# A Minibinder on a Rhodanese-Domain Protein: The Chemistry of One Interface

## The target and its site

The target was a rhodanese domain-containing protein from leotiomyceta fungi, possibly one domain of a longer chain. Rhodanese domains typically carry their active-site cysteine in a short loop.

Target sequence: MATNSAPITLSSLTSLQPTTLAPLLLEPSEQSKIAIIDVRDSDHIGGNIKDSTWVPLHELDARMPELVRTLKDKEKVVFHCMLSQQRGPKAALSYARAKQRAEAKERASEDKESAHDHDQKQEQKKPVAQEICILEGGFGSWQALYGEDPRLTVDYHPDLWL

The binder was a 68-residue minibinder.

Starting binder sequence: SREELKRMVIERLRERYGIDVNNLDSFDEEELREILDEIRSMPPDASPDDVMEVLIKLVYMMLKRRRQ

The two are predicted to dock like this:
Amino acid sequence: MATNSAPITLSSLTSLQPTTLAPLLLEPSEQSKIAIIDVRDSDHIGGNIKDSTWVPLHELDARMPELVRTLKDKEKVVFHCMLSQQRGPKAALSYARAKQRAEAKERASEDKESAHDHDQKQEQKKPVAQEICILEGGFGSWQALYGEDPRLTVDYHPDLWL
Amino acid sequence: SREELKRMVIERLRERYGIDVNNLDSFDEEELREILDEIRSMPPDASPDDVMEVLIKLVYMMLKRRRQ
Repeated sequence: MATNSAPITLSSLTSLQPTTLAPLLLEPSEQSKIAIIDVRDSDHIGGNIKDSTWVPLHELDARMPELVRTLKDKEKVVFHCMLSQQRGPKAALSYARAKQRAEAKERASEDKESAHDHDQKQEQKKPVAQEICILEGGFGSWQALYGEDPRLTVDYHPDLWL
Repeated sequence: SREELKRMVIERLRERYGIDVNNLDSFDEEELREILDEIRSMPPDASPDDVMEVLIKLVYMMLKRRRQ
């Protein structure tokens, strides 16, 4: 059987600037379509993006099936760590690959159950492909711009940041 | 001097790890020396994420010491 899914690499993921993300979070209709996953470990200190979900990287694999299920309706899922140069990209890749596997399994089940169905059902399928993003510069860049804005950052400790 | 230490921290982080910092005014000379010593002890090939993790934890401990 031929595989026709492209392998997911870092180039498959969107690098999202804090200056692009912040306006979206300030619009409630857009904010509801975005999930932010903070994968910092013991360095999850000094503040966090408002409404972000803290999933330390070492817990990610165990929580991956839950995340893929609960986030499937989000238009954007944004991963970050401190600077988004190592842990954030790794988490985003793991999520993207897990999501791809889950979608392949779902398509195989649908093909068996709905073999005679055609493109007529596309309007009832999930929304357009989910954008899996890495927040450029991580929380480090975010706090420099938005740390003092309580609409965007909570538990901010400015004296902690170099 | 304190200003000299600030410049050295800024320059080394930027040149070796590509990290920009701009909030060193709140640290005294002893604290800046401690930060610089920590940076100097790190491998030159450490990732910027790893460097920042170490430094933020160091600052956290410094702030705890101030409250003691």

The binder addressed two neighbouring surfaces. Its loop, including Val21, Asn23, Leu24 and Phe27, lay against the target's C-terminal segment, Pro158 to Leu162. Its helix 3, beginning near Pro48, ran past the target's Cys81–Arg87 loop and the acidic stretch around Asp43. All structures and effects described here were computed by a prediction model, not measured, and real binding may differ.

## The binder loop and the two ends of helix 3

The first mutant carried p.Asn23Thr. In the starting design, the binder's Asn23 side chain hydrogen-bonded to the backbone of the target's Pro158 and Trp161, and it also packed against Leu162. Swapping in p.Asn23Thr was predicted to leave the minibinder a weaker binder of the target, so the starting design remained the current lead. The model gave no reliable placement for Thr23. Its shorter side chain may not have replaced asparagine's paired contacts.

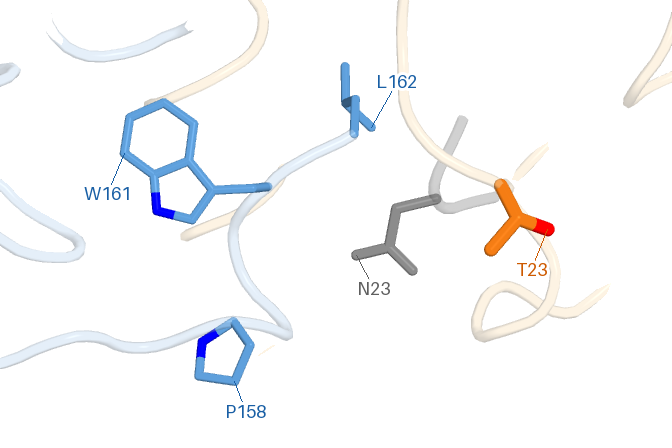
p.Asn23Thr laid onto the earlier design's pose, with the old side chain in gray, the new one in orange and the target's Pro158, Trp161 and Leu162 in blue. The close-ups each come from a single predicted structure, whose polar contacts are dashed; the text follows the consensus of the predictions, so the two can differ.

The next mutant combined p.Ser47Asp and p.Tyr60Asp. Ser47 had hydrogen-bonded to the target's Gln86, while Tyr60, further along helix 3, had packed on Ile45 and Leu160. What was modelled in this case was the pair, and it appeared to enhance binding to the target; the double mutant became the current lead. Asp47 packed on Gln86, Asp60 kept both of Tyr60's contacts, and the binder's Asp49 gained a salt bridge with the target's Arg87. That added charge pairing may have helped, but neither mutation could be credited separately.

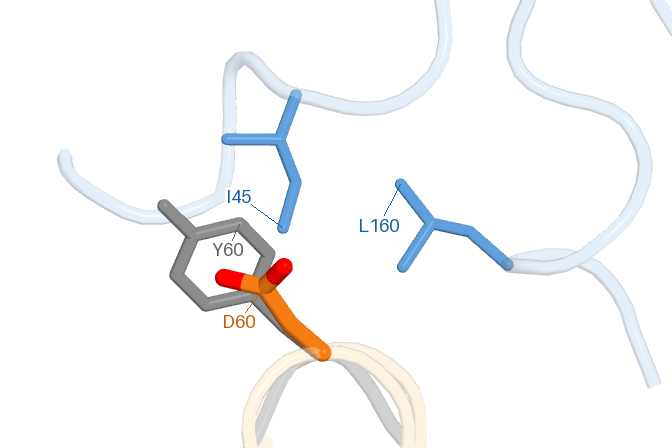
p.Tyr60Asp beside the target's Ile45 and Leu160.

From this lead, a mutant paired p.Asp47Ser with p.Val59Met. Asp47 packed on Gln86, and Val59 packed on the target's Leu160 and Leu162. The double variant was predicted to bind the target worse, and the lead stood. Neither new side chain was placed with confidence. Loss of the charge at 47 or the longer side chain at 59 could have been responsible; the pair did not separate them.

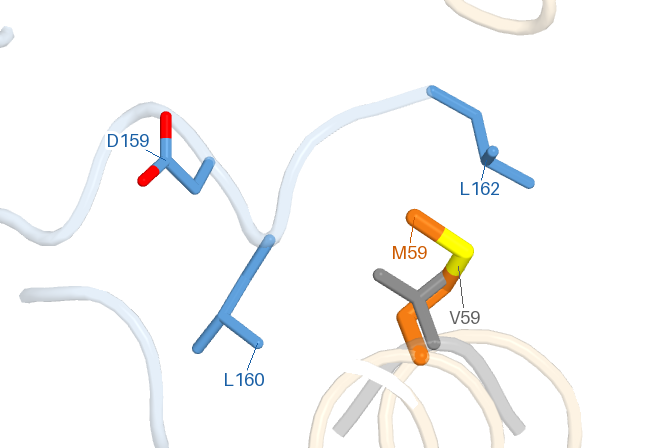
p.Val59Met beside the target's Asp159, Leu160 and Leu162.

The following mutant carried p.Asp49Tyr. Asp49, near the start of helix 3, hydrogen-bonded through its side chain to the backbone of Leu83, Gln85 and Gln86, packed on Leu83 and formed the salt bridge with Arg87. Introducing p.Asp49Tyr was predicted to lower binding to the target sharply, leaving the lead in place. The position of Tyr49 could not be trusted. Tyrosine is bulky and lacks aspartate's negative charge, so it probably could not stand in for it beside Arg87.

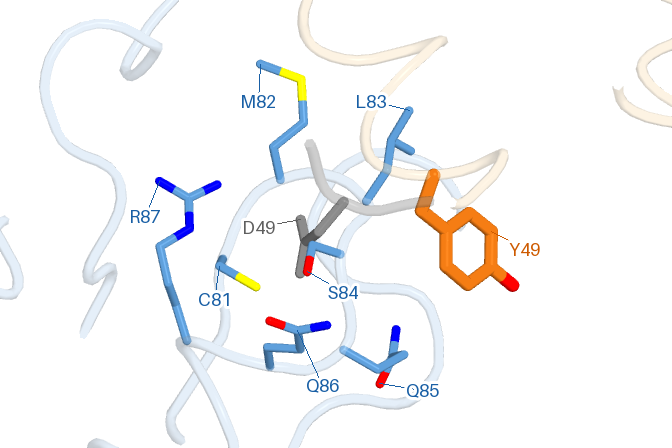
p.Asp49Tyr beside the target's loop from Cys81 to Arg87.

## The loop residues facing Leu162

A mutant with p.Leu24Tyr changed a loop residue that packed on the target's Leu162. Swapping it in was predicted to leave the minibinder a weaker binder of the target, and the lead was kept. Tyr24 made no lasting contact with the target, although Asp47 gained a hydrogen bond to Gln86. The larger, more polar ring may have suited this greasy contact poorly.

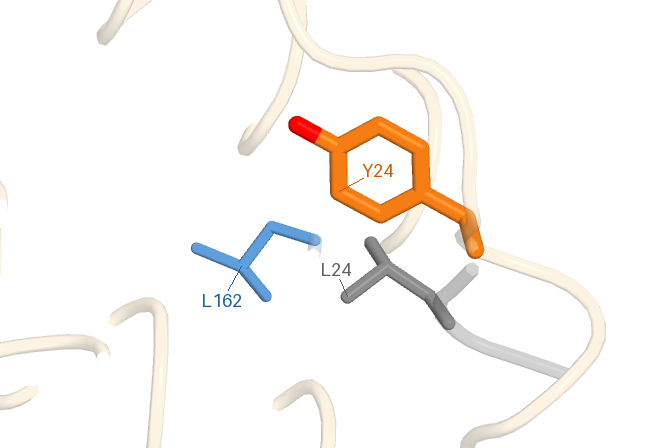
p.Leu24Tyr beside the target's Leu162.

The same residue was then changed by p.Leu24Met. What was modelled in this case appeared to leave binding to the target essentially unaffected, and the lead was not replaced. Met24 still packed on Leu162, plausibly because methionine is also hydrophobic and similar in size to leucine.

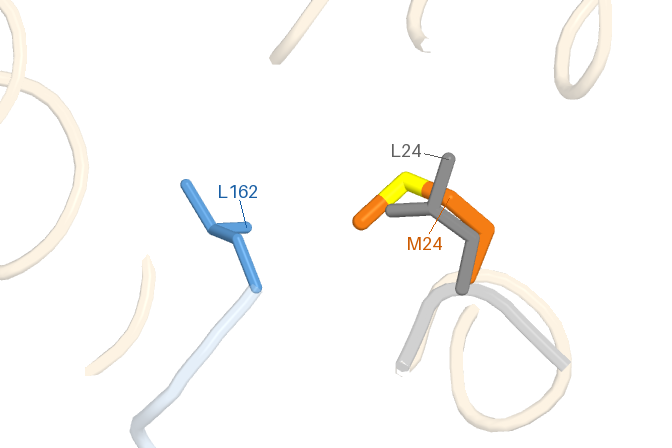
p.Leu24Met beside the target's Leu162.

Another double mutant joined p.Asp49Val to p.Asp60Ile. Asp49 still held its backbone hydrogen bonds and its salt bridge with Arg87, while Asp60 packed on Ile45 and Leu160. The variant was predicted to bind the target much worse, so the lead continued. No dependable pose emerged for either residue. Removing the charge opposite Arg87 was a likely contributor, though the part played by Ile60 remained unknown.

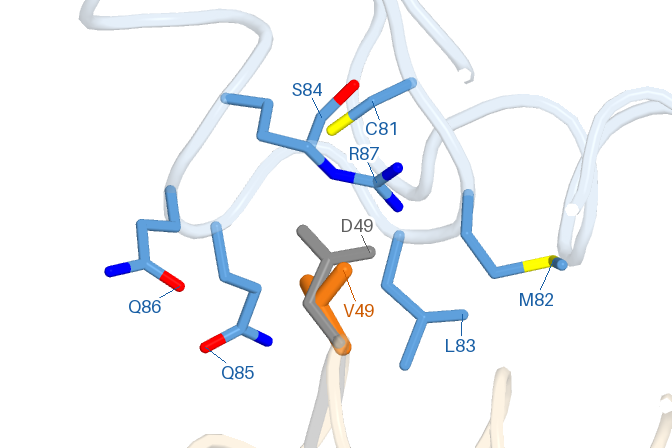
p.Asp49Val laid onto the earlier design's pose, beside the target's loop from Cys81 to Arg87.

Next came p.Phe27Trp, at a loop position where phenylalanine packed on Leu162. Introducing it was predicted to lower binding to the target, and the lead was unchanged. Trp27 packed on Leu162 just as Phe27 had, so the contacts did not explain the loss.

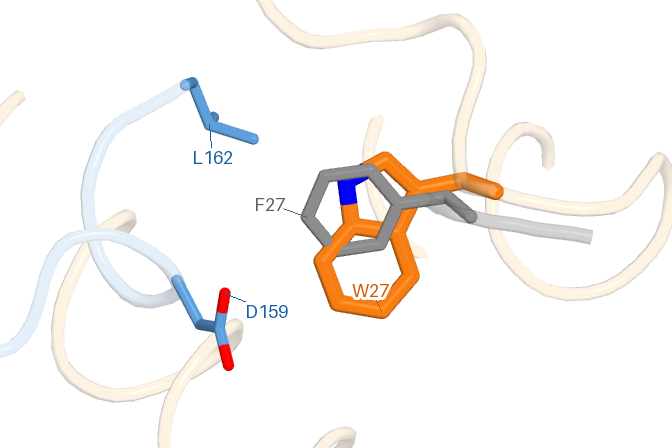
p.Phe27Trp beside the target's Asp159 and Leu162.

## The acidic patch beside helix 3

The mutant p.Glu53Ser altered a helix 3 residue that hydrogen-bonded to the target's Ser42 and packed on Asp43, yet held its negative charge close to both Asp41 and Asp43. Swapping in p.Glu53Ser was predicted to leave the minibinder a much stronger binder of the target, and it became the current lead. Ser53 hydrogen-bonded to Asp43 and Arg87 and still packed on Asp43. Asp49 gained a hydrogen bond to the backbone of Met82, while Ile56 lost its packing on Leu160. Relief of the repulsion between like charges probably explained much of the gain.

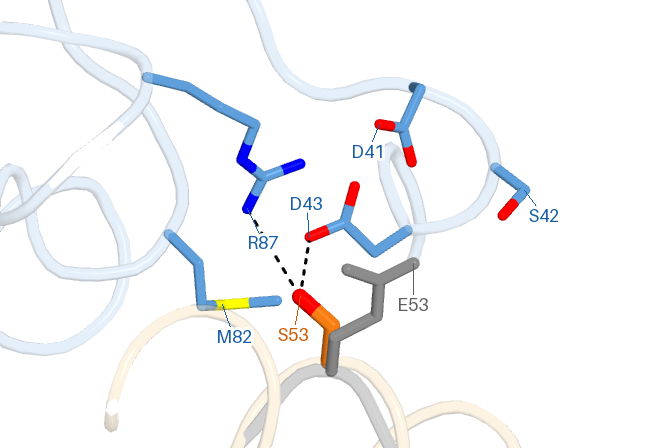
p.Glu53Ser beside the target's Asp41, Ser42, Asp43, Met82 and Arg87.

## The loop revisited, with its helix 3 partners

A double mutant of the new lead carried p.Asn23Gln and p.Phe27Lys. Asn23 hydrogen-bonded to the backbone of Trp161 and packed on Leu162, which Phe27 also touched. What was modelled in this case appeared to impair binding to the target severely, and the lead held. Neither side chain could be located convincingly, so the contacts gave no reason and the blame could not be divided.

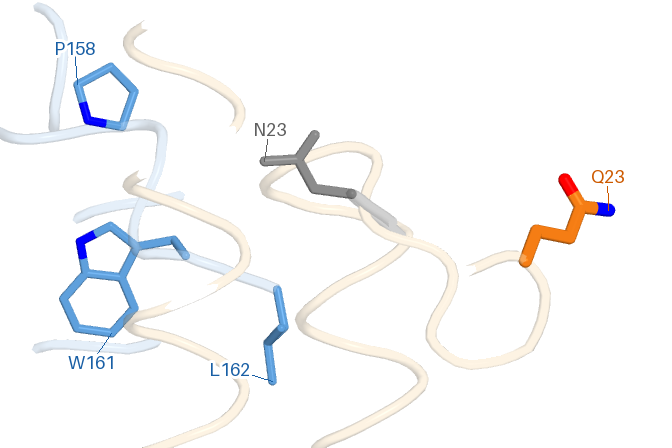
p.Asn23Gln laid onto the earlier design's pose, beside the target's Pro158, Trp161 and Leu162.

Two adjacent loop residues changed together in p.Val21Tyr and p.Asn22Ile. Val21 packed on Leu162, while Asn22 only grazed it. The variant was predicted to bind the target much worse, and the lead survived. Tyr21 moved to Leu83 and Gly140, and Ile22 packed on Leu162. Asn23 gained a hydrogen bond between its backbone and that of Leu162, but lost its side-chain bond to Trp161's backbone and its packing on Leu162. The added bulk may have shifted the loop and pulled Asn23 out of place.

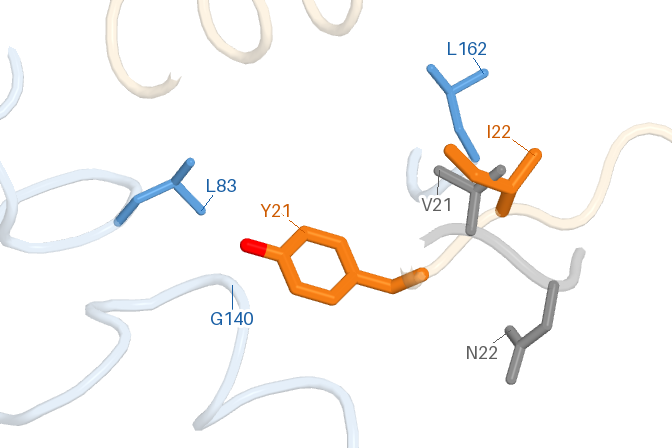
p.Val21Tyr and p.Asn22Ile beside the target's Leu83, Gly140 and Leu162.

The mutant p.Ser26Asn concerned a loop residue with no stable contact to the target. Introducing it was predicted to leave binding to the target about level, and the lead stayed. Asn26 made only a marginal approach to Asp159, consistent with a position that carried little of the interface.

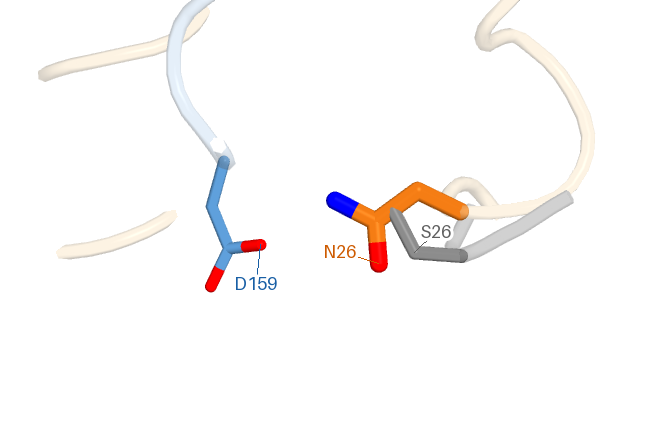
p.Ser26Asn beside the target's Asp159.

At the start of helix 3, p.Asp47Val was joined by p.Pro48Leu. Asp47 packed on Gln86 and Pro48 on Gln85. Swapping in the pair was predicted to leave the minibinder a far weaker binder of the target, and the lead was retained. Neither residue had a credible placement. Lost charge at 47 and lost proline rigidity at 48 were both possible causes.

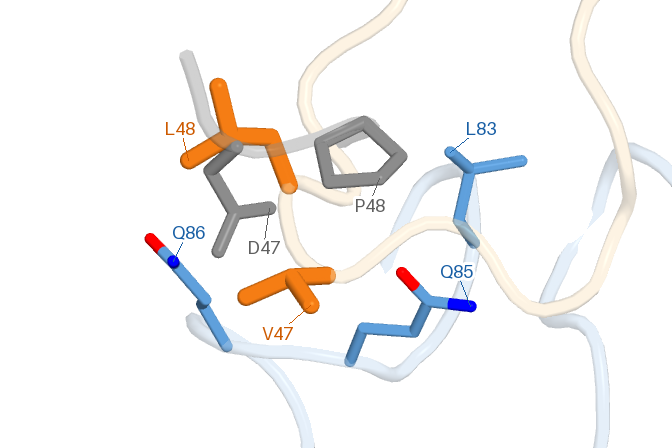
p.Pro48Leu and p.Asp47Val beside the target's Leu83, Gln85 and Gln86.

A further pair was p.Asn23Ile with p.Ile56Tyr. Asn23 held the backbone of Trp161, while Ile56, on helix 3, packed on Ile45, Met82 and Trp161. What was modelled in this case appeared to impair binding to the target severely, so the lead persisted. The model was unsure of both positions. Isoleucine cannot form asparagine's side-chain hydrogen bond, and tyrosine is larger than isoleucine; either change might have done the damage.

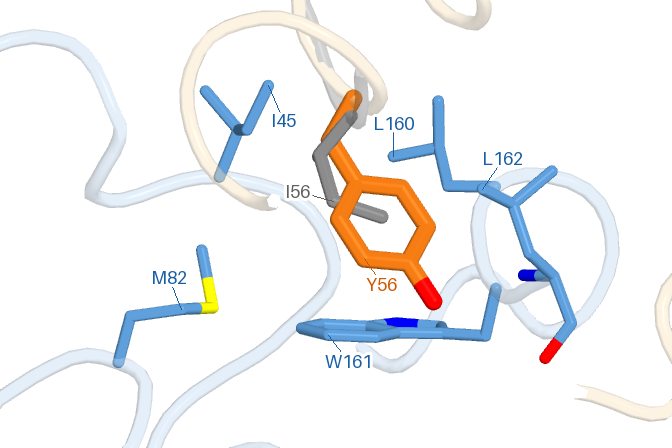
p.Ile56Tyr laid onto the earlier design's pose, beside the target's Ile45, Met82, Leu160, Trp161 and Leu162.

Then p.Phe27Lys was made on its own, replacing the phenylalanine packed on Leu162. The variant was predicted to bind the target better and became the current lead. Lys27 hydrogen-bonded to the backbone of Asp159 and Trp161. Asn23 regained its bond to Pro158's backbone and Lys57 packed on Asp43, while Val59 lost its contact with Leu162. A long, polar side chain probably suited this exposed backbone better than an aromatic one.

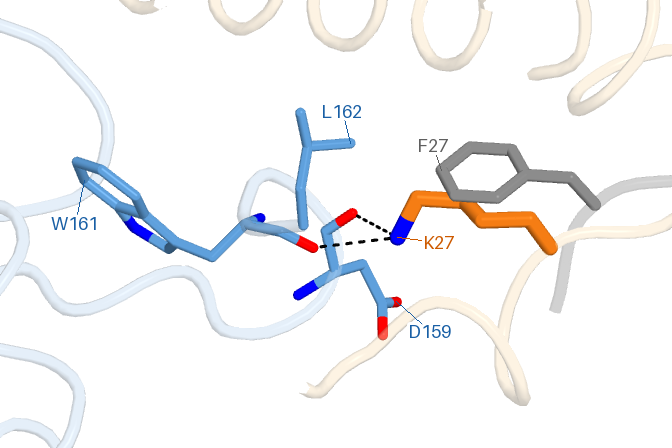
p.Phe27Lys beside the target's Asp159, Trp161 and Leu162.

In this new background, p.Leu24Ala shortened the side chain packed on Leu162. Introducing it was predicted to lower binding to the target drastically, and the lead was preserved. Ala24 made no durable contact. Tyr17 gained contacts with Asp159 and Leu162, but Ile19 lost Leu83, Val21 lost Leu162, and Asn22 lost its backbone hydrogen bond with Leu162. Alanine was probably too small to hold the loop in place.

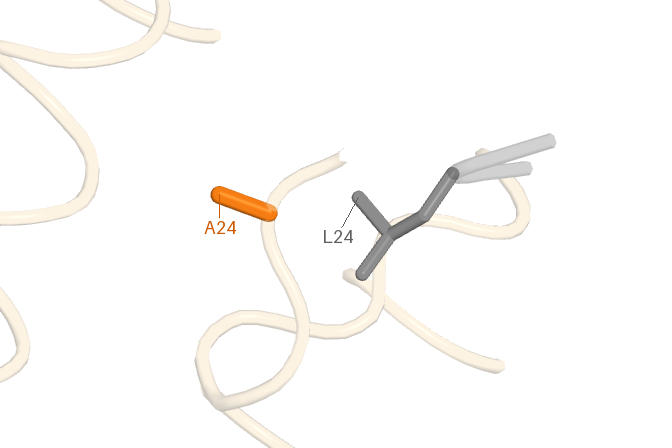
p.Leu24Ala, with the old binder laid onto the new pose and no target residue close enough to be drawn.

Another mutant combined p.Asn23Gln with p.Leu63Ile. Asn23 bonded to the backbone of Pro158, Trp161 and Leu162 and packed on Leu162; Leu63, late in helix 3, packed on Asp159 and Leu160. Swapping in both was predicted to leave the minibinder a much weaker binder of the target, and the lead was untouched. With neither side chain reliably positioned, the cause stayed open.

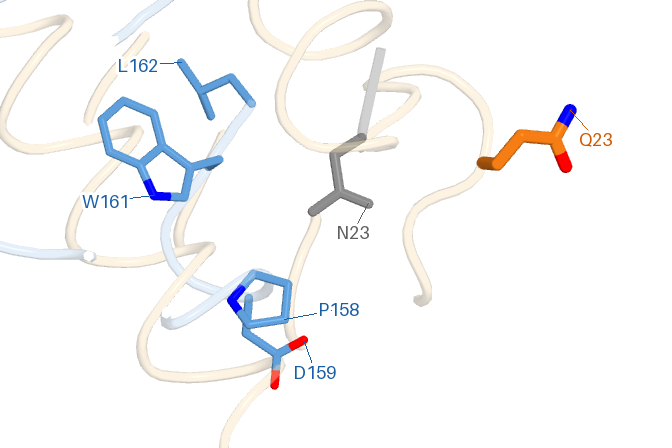
p.Asn23Gln laid onto the earlier design's pose, beside the target's Pro158, Asp159, Trp161 and Leu162.

Glutamine returned in p.Asn23Gln with p.Asp28Ser, the latter at a loop residue without steady target contact. What was modelled in this case appeared to leave binding to the target nearly unaffected, and the lead did not change. Gln23 hydrogen-bonded to the target's Gln143, packed on Trp161 and Leu162, and kept its backbone bond with Leu162. Its longer polar side chain may have found a substitute for asparagine's contacts; Ser28 still touched nothing steadily.

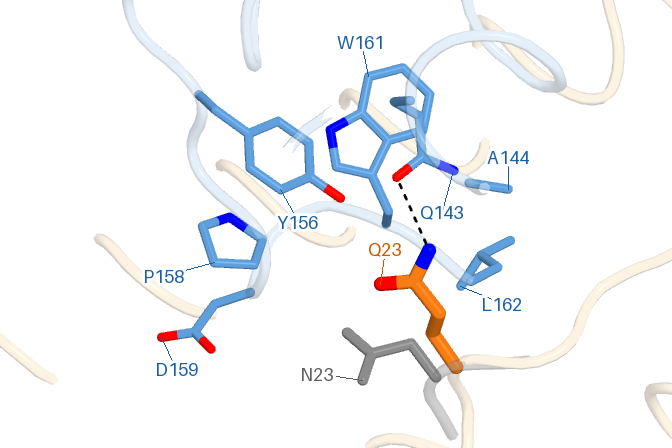
p.Asn23Gln beside the target's Gln143, Ala144, Tyr156, Pro158, Asp159, Trp161 and Leu162.

Finally, p.Ser53Glu was paired with p.Asp60Tyr. Ser53 hydrogen-bonded to Asp43 and Arg87, and Asp60 packed on Ile45 and Leu160. The variant was predicted to bind the target much worse, and the lead remained. Neither side chain had a secure pose. Returning a negative charge near Asp43 was a plausible cause, but the contribution of Tyr60 was not isolated.

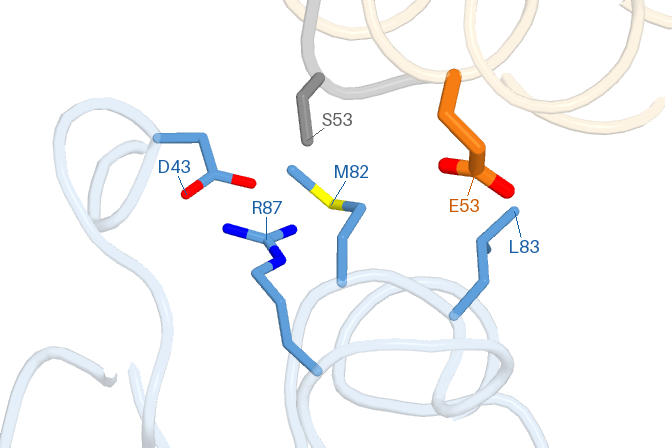
p.Ser53Glu laid onto the earlier design's pose, beside the target's Asp43, Met82, Leu83 and Arg87.

## The overall best design

The best design was therefore the lead established by p.Phe27Lys, which also carried p.Ser47Asp, p.Glu53Ser and p.Tyr60Asp. It was predicted to bind far better than the starting design, with a confidently modelled interface.

Final binder sequence: SREELKRMVIERLRERYGIDVNNLDSKDEEELREILDEIRSMPPDADPDDVMSVLIKLVDMMLKRRRQ

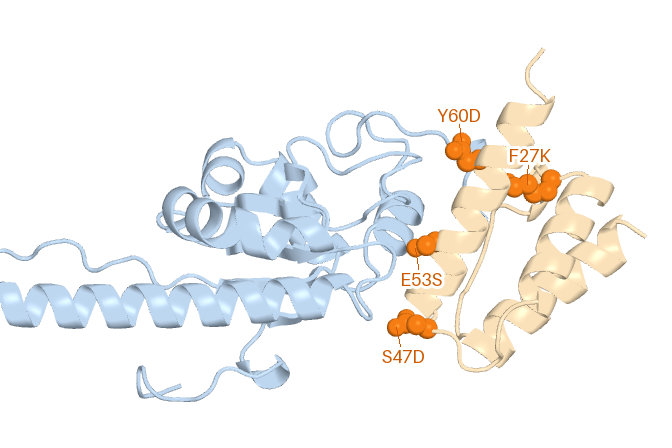
The whole final complex, with the target in pale blue, the binder in pale orange and the side chains that differ from the start as orange spheres.

## What this target wants from a binder

The predictions favored a loop that gripped the target's C-terminal segment through both greasy and polar contacts. At position 24, a leucine or methionine suited Leu162, whereas tyrosine was worse and alanine much worse. At 27, lysine was preferred to phenylalanine, and tryptophan offered no advantage. Asparagine at 23 was the safest choice: threonine weakened predicted binding, and glutamine held its own in one pair but not in two others. Bulk at 21 and 22 together was best avoided.

On helix 3, the predictions favored aspartate at 49, facing Arg87, and a small polar serine at 53 rather than a glutamate near Asp41 and Asp43. Negative charge was thus useful beside Arg87 and costly beside the acidic patch. Aspartates at 47 and 60 arrived together in a better design, but their separate value was unproven. Pro48, Ile56, Val59 and Leu63 all contacted the target in the best design. Their replacements fared poorly only in pairs, so keeping them was the cautious reading rather than a demonstrated requirement.